Changing a nanobody against UvrB, one design at a time

The target is excinuclease ABC subunit B (UvrB), from environmental samples; the sequence shown may be only one domain of it.

Target sequence: MIKNLINARYERNDIEMKAGFFRVKGDTIDIMPAYSQDIIRISLFGNEIEKITILDNVSLSEKRILHLSEFFLQNIT

Starting nanobody, numbered sequentially along the chain: EVQLVESGGGLVQAGESLRLSCAASGSISDADEIGWYRQPPGKQREGVAAIFGGILIAYAESVKGRFAISKANAKNTVYLQMNSLRPEDTAVYYCKVVIDGTEYWGQGTQVTVSS

A model of the two together, with the target as the first chain:
Amino acid sequence: MIKNLINARYERNDIEMKAGFFRVKGDTIDIMPAYSQDIIRISLFGNEIEKITILDNVSLSEKRILHLSEFFLQNIT
Amino acid sequence: EVQLVESGGGLVQAGESLRLSCAASGSISDADEIGWYRQPPGKQREGVAAIFGGILIAYAESVKGRFAISKANAKNTVYLQMNSLRPEDTAVYYCKVVIDGTEYWGQGTQVTVSS
């Protein structure tokens, strides 16, 4: 997971989220793509994606929730 | 409303390849999810491959290394390249797109892999 983010040129910052950054807290990874003001939150159980949440970057309100099972993250672009 | 039309299914021998296409009637560039699901005979529909948030590519463990999802935004089309097909891959394959929380599904295309 983290290797794929670094290979895609994302920078870890657990304090401030801005375009091109990611942060990790437990089994949750937040990513802010370069082209977006939304945060993509990946909730994992082991290597399996449990949920994808689209968050507003200012309020952190949940804009959309995608409940998933049996998907395993392969790549980040 | 977006309409999705799958194509490329058929009958193939184990070890062969197929490429599925899903043509969307509108833009899919801003989709929360673009993906492929399948329903094997007598089983519930299961995820195969998806692109989430335009950047996250994920696969079911059973197809990892054999299947590849891609998209062509200019053509509003998503693809599934299926290599090294096995009889267990026999299913109806469905295209799915999620835009602003609304799910859109195609009608499905049959893939049958004989041993």

The structures and the direction of every binding change described here were computed, and none was confirmed by measurement.

1. The first design combined phenylalanine 52 to asparagine, in the second binding loop (CDR2), with aspartate 100 to glutamate, in the third (CDR3). The pair was predicted to be damaging, so the parent sequence stayed as it was. In the parent, Phe52 lay against the target's Ile52, Leu66, Leu68 and Phe71, while Asp100 formed a salt bridge with the target's Arg64. With both mutations present, the model no longer placed the nanobody dependably. A polar asparagine probably suits that greasy patch poorly. Glutamate keeps the negative charge of aspartate, but its own effect cannot be separated here.

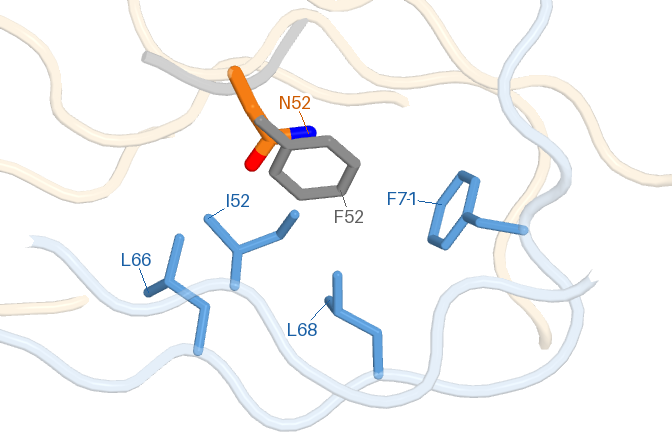
Close-up of phenylalanine 52 to asparagine laid onto the parent pose, with the old side chain gray, the new one orange and target residues Ile52, Leu66, Leu68 and Phe71 blue. In every panel, a dashed line is a polar contact in that particular model; only those that persist from model to model count as bonds in the text.

2. Alanine 58 to leucine, also in CDR2, was tested alone. Predicted affinity decreased, and the mutation was not kept. Ala58 is a small residue that rested on the target's Phe71. Leucine is just as hydrophobic but considerably larger, and no reliable arrangement emerged for it. The likeliest reading is that the space beside Phe71 is too tight for the extra bulk.

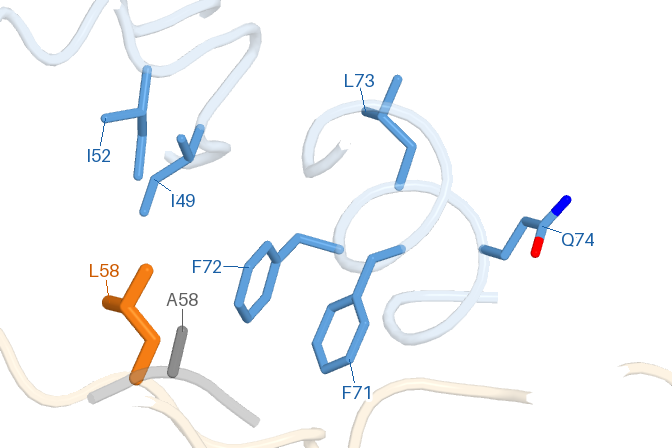
Close-up of alanine 58 to leucine, with target residues Ile49, Ile52, Phe71, Phe72, Leu73 and Gln74.

3. Next came aspartate 32 to lysine, in the first binding loop (CDR1), together with glycine 53 to methionine in CDR2. This design was predicted to be damaging, and the parent sequence was retained. Asp32 had both touched the target's Arg64 and formed a salt bridge with it; Gly53 made only slight contact with the target's Tyr35 and Ile40. Lysine reverses the charge at position 32, which would be expected to replace attraction to Arg64 with repulsion. The modelled placement became unreliable, and the part played by methionine remains unknown.

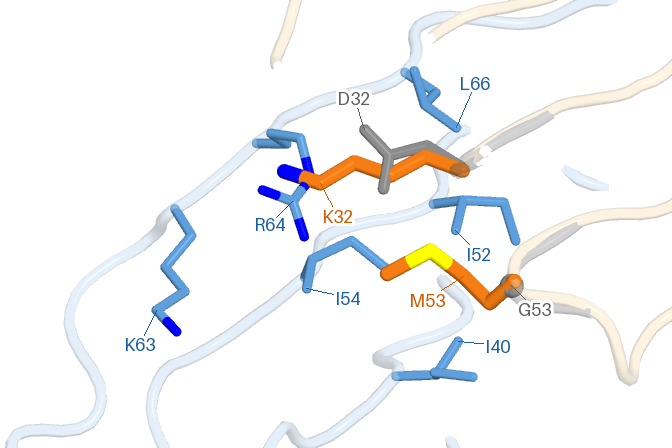
Close-up of aspartate 32 to lysine and glycine 53 to methionine laid onto the parent pose, with target residues Ile40, Ile52, Ile54, Lys63, Arg64 and Leu66.

4. Two CDR2 mutations followed: glycine 53 to arginine and isoleucine 55 to aspartate. Together they lowered predicted affinity, and neither was carried forward. Ile55 had sat against the target's Pro33, Tyr35, Ile40 and Thr77, and its backbone had hydrogen-bonded with the backbone of Thr77. Once both residues were changed, the interface could not be modelled with confidence. Placing a charged aspartate among largely hydrophobic neighbors is a plausible cause, although the arginine may have contributed.

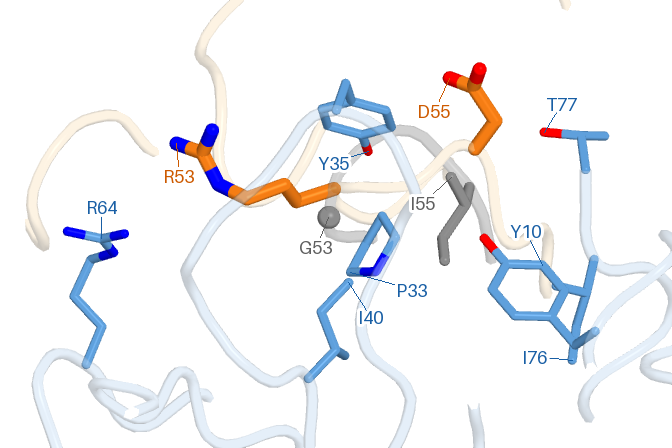
Close-up of isoleucine 55 to aspartate and glycine 53 to arginine laid onto the parent pose, with target residues Tyr10, Pro33, Tyr35, Ile40, Arg64, Ile76 and Thr77.

5. Glycine 53 to tryptophan was paired with glycine 101 to arginine, in CDR3. The combination was predicted to be damaging, leaving the parent sequence unchanged. Both glycines had been peripheral: Gly53 brushed the target's Tyr35 and Ile40, and Gly101 brushed Arg64. The new design had no trustworthy pose. Arginine at 101 would bring a second positive charge near Arg64, which may be unfavorable, but the very large tryptophan could equally be responsible.

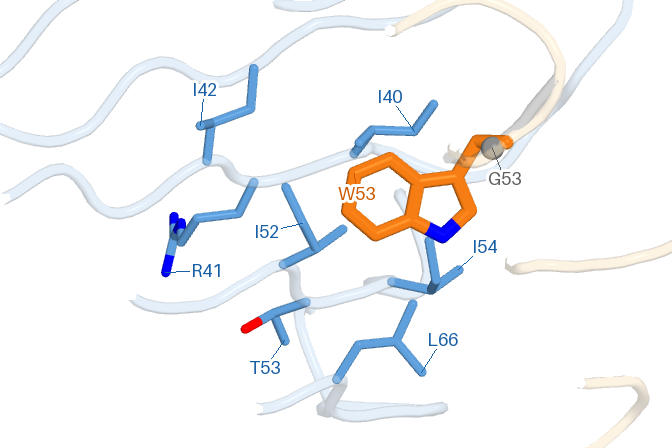
Close-up of glycine 53 to tryptophan laid onto the parent pose, with target residues Ile40, Arg41, Ile42, Ile52, Thr53, Ile54 and Leu66.

6. Tyrosine 59 to glutamate, at the end of CDR2, was made alone. It was predicted to be strongly advantageous, and it became part of the parent sequence. Before and after the change, residue 59 paired through its backbone with the backbone of the target's Phe72 and lay against Gln74. The mutation exchanged an aromatic ring for a negative charge without altering these listed contacts, so they do not explain the large predicted gain.

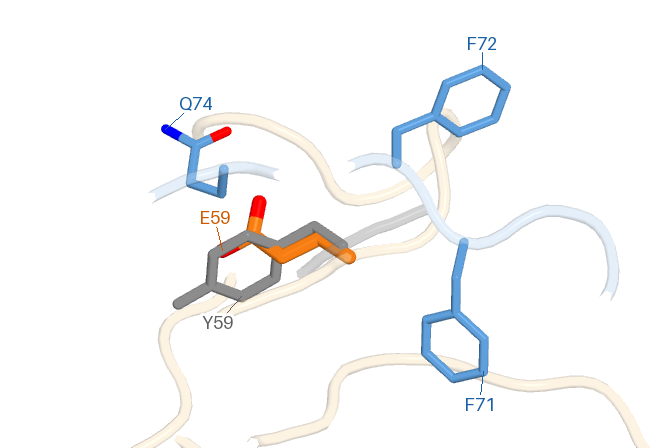
Close-up of tyrosine 59 to glutamate, with target residues Phe71, Phe72 and Gln74.

7. The next design carried phenylalanine 52 to isoleucine and isoleucine 57 to leucine, both in CDR2. Predicted affinity increased, and both mutations were carried forward. Ile52 kept contact with the target's Ile52 and Leu68 but gave up Leu66 and Phe71. Residue 57 retained its backbone pairing with Gln74, lost that with Asn75, and now rested on Gln74 instead of Asn75. Elsewhere, Asp32 gained contact with Leu66, while Ile55 lost the target's Ile31. Both replacements preserved hydrophobic character, but the contacts do not account for the improvement, nor show which mutation mattered more.

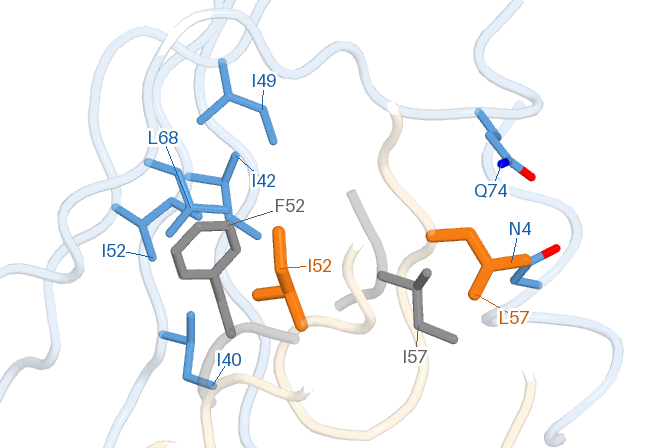
Close-up of phenylalanine 52 to isoleucine and isoleucine 57 to leucine, with target residues Asn4, Ile40, Ile42, Ile49, Ile52, Leu68 and Gln74.

8. Aspartate 32 to glutamine was combined with isoleucine 52 to valine. The pair was predicted to be strongly damaging and was set aside. In the parent, Asp32 formed a salt bridge with the target's Arg64, a hydrogen bond to Tyr35, and contacts with Ile54 and Leu66. Gln32 made only marginal contact with Arg64. Val52 still reached the target's Ile52 but lost Leu68, and the nanobody's Tyr37 came away from Phe71. Glutamine is uncharged and cannot form the salt bridge, a probable part of the loss; the shorter valine may be another.

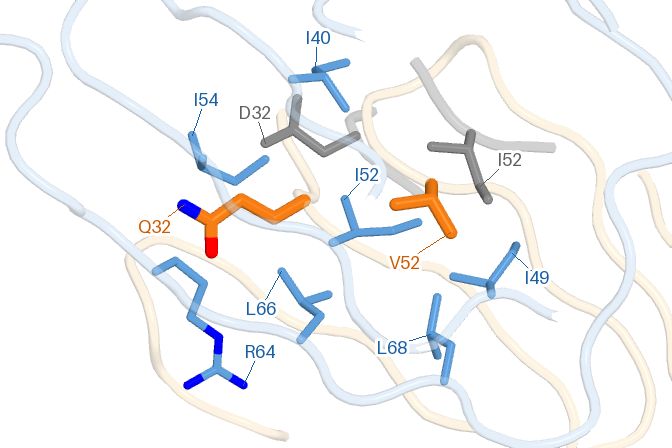
Close-up of aspartate 32 to glutamine and isoleucine 52 to valine, with target residues Ile40, Ile49, Ile52, Ile54, Arg64, Leu66 and Leu68.

9. Alanine 50 to aspartate, at the start of CDR2, stood by itself. It caused a large drop in predicted affinity, so alanine remained. Ala50 had rested on the target's Phe71, and the aspartate design gave no dependable binding arrangement. A negative charge is probably unwelcome where a small hydrophobic residue had met an aromatic ring.

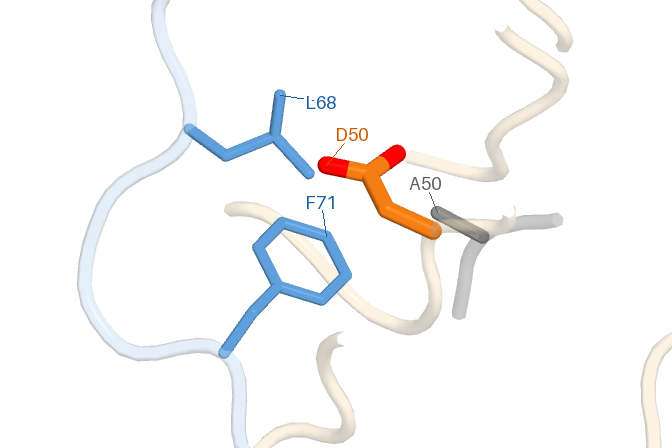
Close-up of alanine 50 to aspartate laid onto the parent pose, with target residues Leu68 and Phe71.

10. Glycine 53 to valine and isoleucine 55 to valine were introduced together in CDR2. The design was predicted to be advantageous, and both valines entered the parent sequence. Val53 lay against the target's Ile40, where glycine had only grazed its surroundings. Residue 55 moved from contacts with Asn4, Leu5 and Ala8 to Pro33 and Thr77, with backbone hydrogen bonding to Thr77. The nanobody's Leu56 also gained the target's Ile52, although the nanobody's Ile52 lost that same residue. Added hydrophobic surface at position 53 may have helped, but the two mutations were not separated.

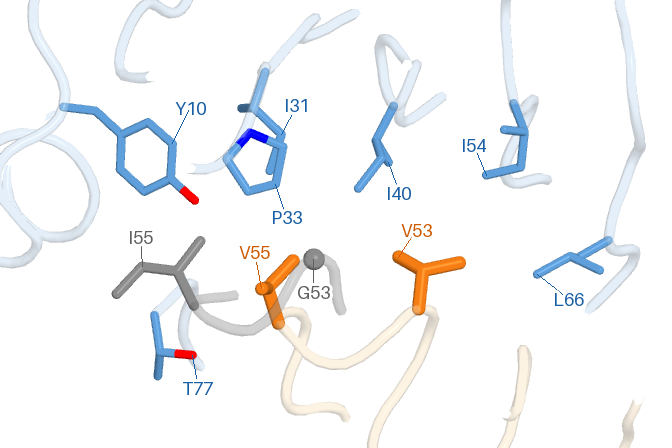
Close-up of isoleucine 55 to valine and glycine 53 to valine, with target residues Tyr10, Ile31, Pro33, Ile40, Ile54, Leu66 and Thr77.

11. Alanine 58 to leucine returned, this time with valine 98 to isoleucine in CDR3. The predicted effect was strongly damaging, and the parent sequence was kept. Ala58 again rested on the target's Phe71, whereas Val98 had no steady contact with the target. The new design could not be placed confidently. The extra size of Leu58 is again a reasonable suspect, since leucine had also been unfavorable alone in design 2; the share due to Ile98 is unresolved.

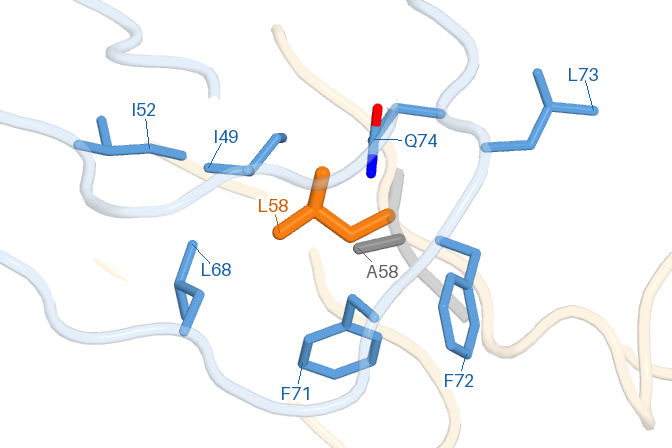
Close-up of alanine 58 to leucine, with target residues Ile49, Ile52, Leu68, Phe71, Phe72, Leu73 and Gln74.

12. Glutamate 33 to phenylalanine, in CDR1, was joined by valine 98 to isoleucine. Predicted affinity increased, and both changes were adopted. Glu33 had scarcely met the target's Leu68; Phe33 lay firmly against Leu68 and Phe71. Ile98 made a new contact with Leu66. Replacing a charged side chain with an aromatic one probably suits this hydrophobic area, and the slightly larger isoleucine may add to the effect, though the pair was judged only as a whole.

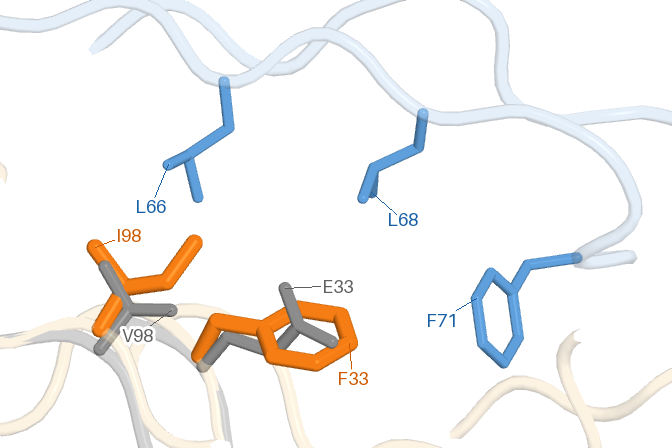
Close-up of glutamate 33 to phenylalanine and valine 98 to isoleucine, with target residues Leu66, Leu68 and Phe71.

13. Phenylalanine 33 to methionine was tried with glycine 54 to serine, in CDR2. This was predicted to be strongly damaging, and neither mutation was kept. Met33 held on to Leu68 and Phe71, so the loss cannot be traced to those contacts. Ser54 merely grazed Tyr35, much as Gly54 had grazed Thr77. The wider interface did change: Asp32 lost its packing against Arg64 and Leu66, and the nanobody's Ile52 exchanged Leu68 for the target's Ile52. Asp30 and Val55 gained Tyr35 and Ala8 respectively. Which mutation prompted this is unclear.

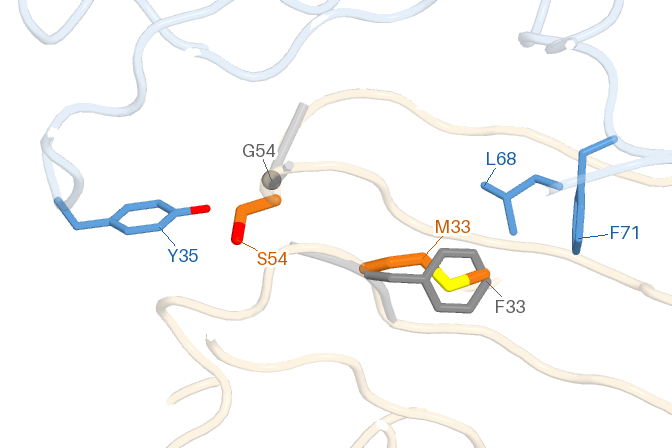
Close-up of phenylalanine 33 to methionine and glycine 54 to serine, with the parent binder laid onto the new pose and target residues Tyr35, Leu68 and Phe71.

14. Aspartate 32 to tryptophan accompanied isoleucine 52 to phenylalanine. Predicted affinity decreased sharply, and the parent sequence was retained. Trp32 gathered contacts with the target's Ile40, Ile52, Ile54 and Leu66, and Phe52 touched Ile49, Ile52 and Leu68. Yet the nanobody shifted on the target, Phe33 lost Phe71, and the salt bridge to Arg64 was gone. Tryptophan has no negative charge with which to replace it, which may outweigh the added hydrophobic contact; the effect of Phe52 was not isolated.

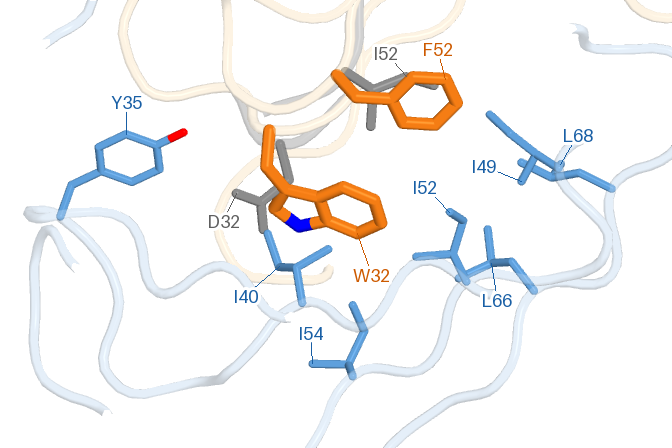
Close-up of aspartate 32 to tryptophan and isoleucine 52 to phenylalanine, with the parent binder laid onto the new pose and target residues Tyr35, Ile40, Ile49, Ile52, Ile54, Leu66 and Leu68.

15. Leucine 56 to valine, in CDR2, was a single, conservative-looking mutation. It was predicted to be strongly damaging, and leucine stayed. Leu56 had contacted the target's Ile42, Ile52, Leu73 and Ile76. Val56 met Met1 and Leu5 instead, as the whole nanobody shifted. Asp32 lost its salt bridge to Arg64 and came near the target's Asp38, a residue of like charge. Valine is also hydrophobic but shorter, so it may not fill the space that leucine occupied.

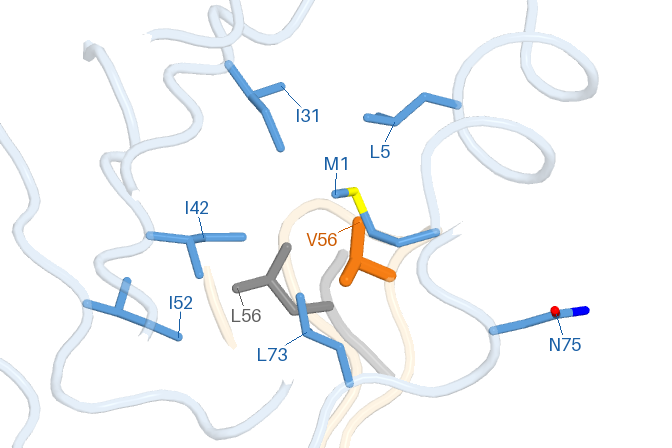
Close-up of leucine 56 to valine, with target residues Met1, Leu5, Ile31, Ile42, Ile52, Leu73 and Asn75.

16. Valine 53 to isoleucine and leucine 57 to methionine were then combined. The result was a large predicted loss of affinity, and both were left out. Ile53 gained Ile31 and Pro33 and kept Ile40, but lost Ile54. Met57 kept its backbone pairing with Gln74 but not with Asn75. The nanobody shifted, Asp32 exchanged its packing against Arg64 and Leu66 for a hydrogen bond to Tyr35, and the nanobody's Ile52 lost Leu68. All the side chains involved are hydrophobic, so simple polarity offers no explanation, and the responsible mutation is unknown.

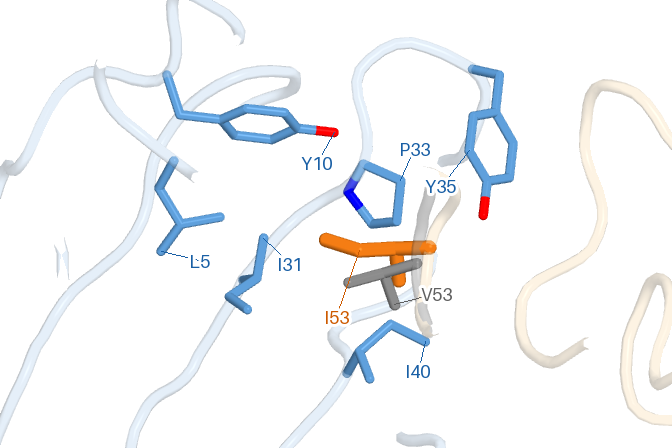
Close-up of valine 53 to isoleucine, with the parent binder laid onto the new pose and target residues Leu5, Tyr10, Ile31, Pro33, Tyr35 and Ile40.

17. Alanine 50 to lysine was examined alone. It was predicted to be strongly damaging, and the parent alanine was preserved. As before, Ala50 lay against the target's Phe71, and the substituted design lacked a credible pose. Lysine is long and positively charged. Since negative aspartate had also failed here in the predictions, charge of either sign appears to be poorly suited to this site.

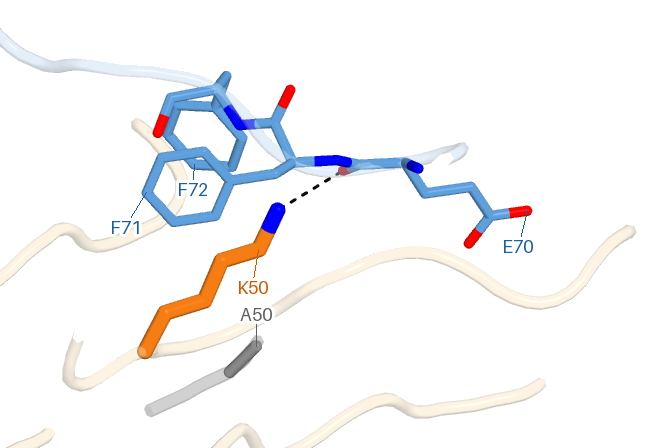
Close-up of alanine 50 to lysine, with target residues Glu70, Phe71 and Phe72.

18. Phenylalanine 33 to tyrosine was paired with leucine 56 to glycine. Predicted affinity fell heavily, and the parent sequence was unchanged. Phe33 had contacted Leu68 and Phe71, while Leu56 had contacted Ile42, Ile52, Leu73 and Ile76. No stable interface was predicted for the double mutant. Glycine has no side chain to supply the hydrophobic contacts of Leu56, a likely contributor, whereas the effect of tyrosine cannot be judged from this design.

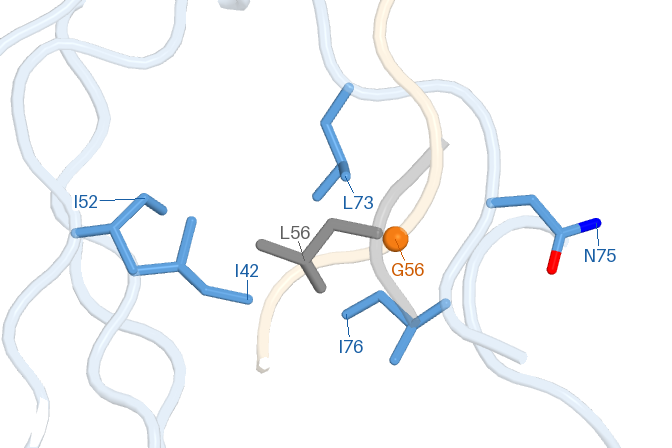
Close-up of leucine 56 to glycine laid onto the parent pose, with target residues Ile42, Ile52, Leu73, Asn75 and Ile76.

19. Valine 55 to isoleucine was made with leucine 56 to serine. The two were predicted to be strongly damaging and were not adopted. Val55 had touched Pro33 and Thr77 and formed backbone hydrogen bonds to Thr77; Leu56 occupied its usual hydrophobic surroundings. The combined design lost any dependable placement. Serine is smaller and more polar than leucine, which probably matters, but the contribution of Ile55 was not tested separately.

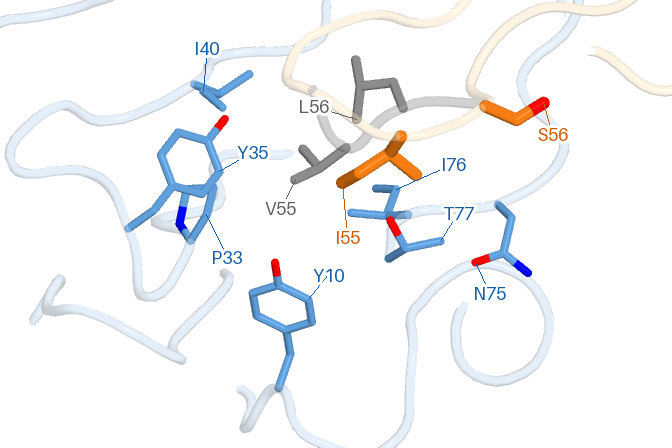
Close-up of valine 55 to isoleucine and leucine 56 to serine laid onto the parent pose, with target residues Tyr10, Pro33, Tyr35, Ile40, Asn75, Ile76 and Thr77.

The best predicted sequence was therefore design 12. It carried glutamate 33 to phenylalanine, phenylalanine 52 to isoleucine, glycine 53 to valine, isoleucine 55 to valine, isoleucine 57 to leucine, tyrosine 59 to glutamate and valine 98 to isoleucine, and its predicted affinity was far above that of the starting nanobody.

Final sequence: EVQLVESGGGLVQAGESLRLSCAASGSISDADFIGWYRQPPGKQREGVAAIIVGVLLAEAESVKGRFAISKANAKNTVYLQMNSLRPEDTAVYYCKVIIDGTEYWGQGTQVTVSS

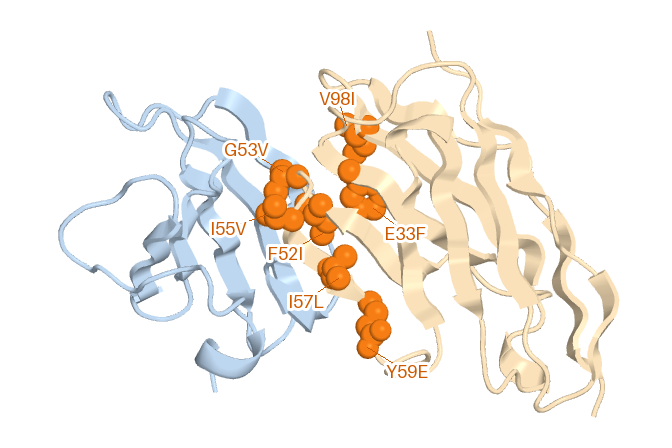
The whole final complex, with the target pale blue, the nanobody pale orange and the side chains that differ from the start shown as orange spheres.

What this target wants from a binder, according to the predictions, is a mostly hydrophobic surface with one well-placed negative charge. Position 56 carried much of that surface. The predictions favored leucine there, in contact with the target's Ile42, Ile52, Leu73 and Ile76; valine alone was strongly unfavorable, and glycine and serine also failed, though each with a partner mutation.

Positions 50 and 58 favored small alanine beside Phe71. Charge at 50 and leucine at 58 are best avoided. At position 32, aspartate suited Arg64. Lysine, glutamine and tryptophan all did worse there, but always alongside another change, so the case for aspartate is strong in chemistry and less certain in evidence.

Phenylalanine at 33 and isoleucine at 98 were favored as a pair, facing Leu68, Phe71 and Leu66. Isoleucine at 52 and leucine at 57 were likewise supported together, as were valines at 53 and 55. Alternatives at these positions were mostly tested in combinations, so their separate effects remain open. Glutamate at 59 had clearer support, having brought a large predicted gain alone, although its contacts did not reveal why.

The predictions thus favor keeping the alanines small, the aspartate charged and Leu56 intact. They also advise against judging a mutation by its new contacts alone: Trp32 gained several, yet its design was predicted to bind far less well.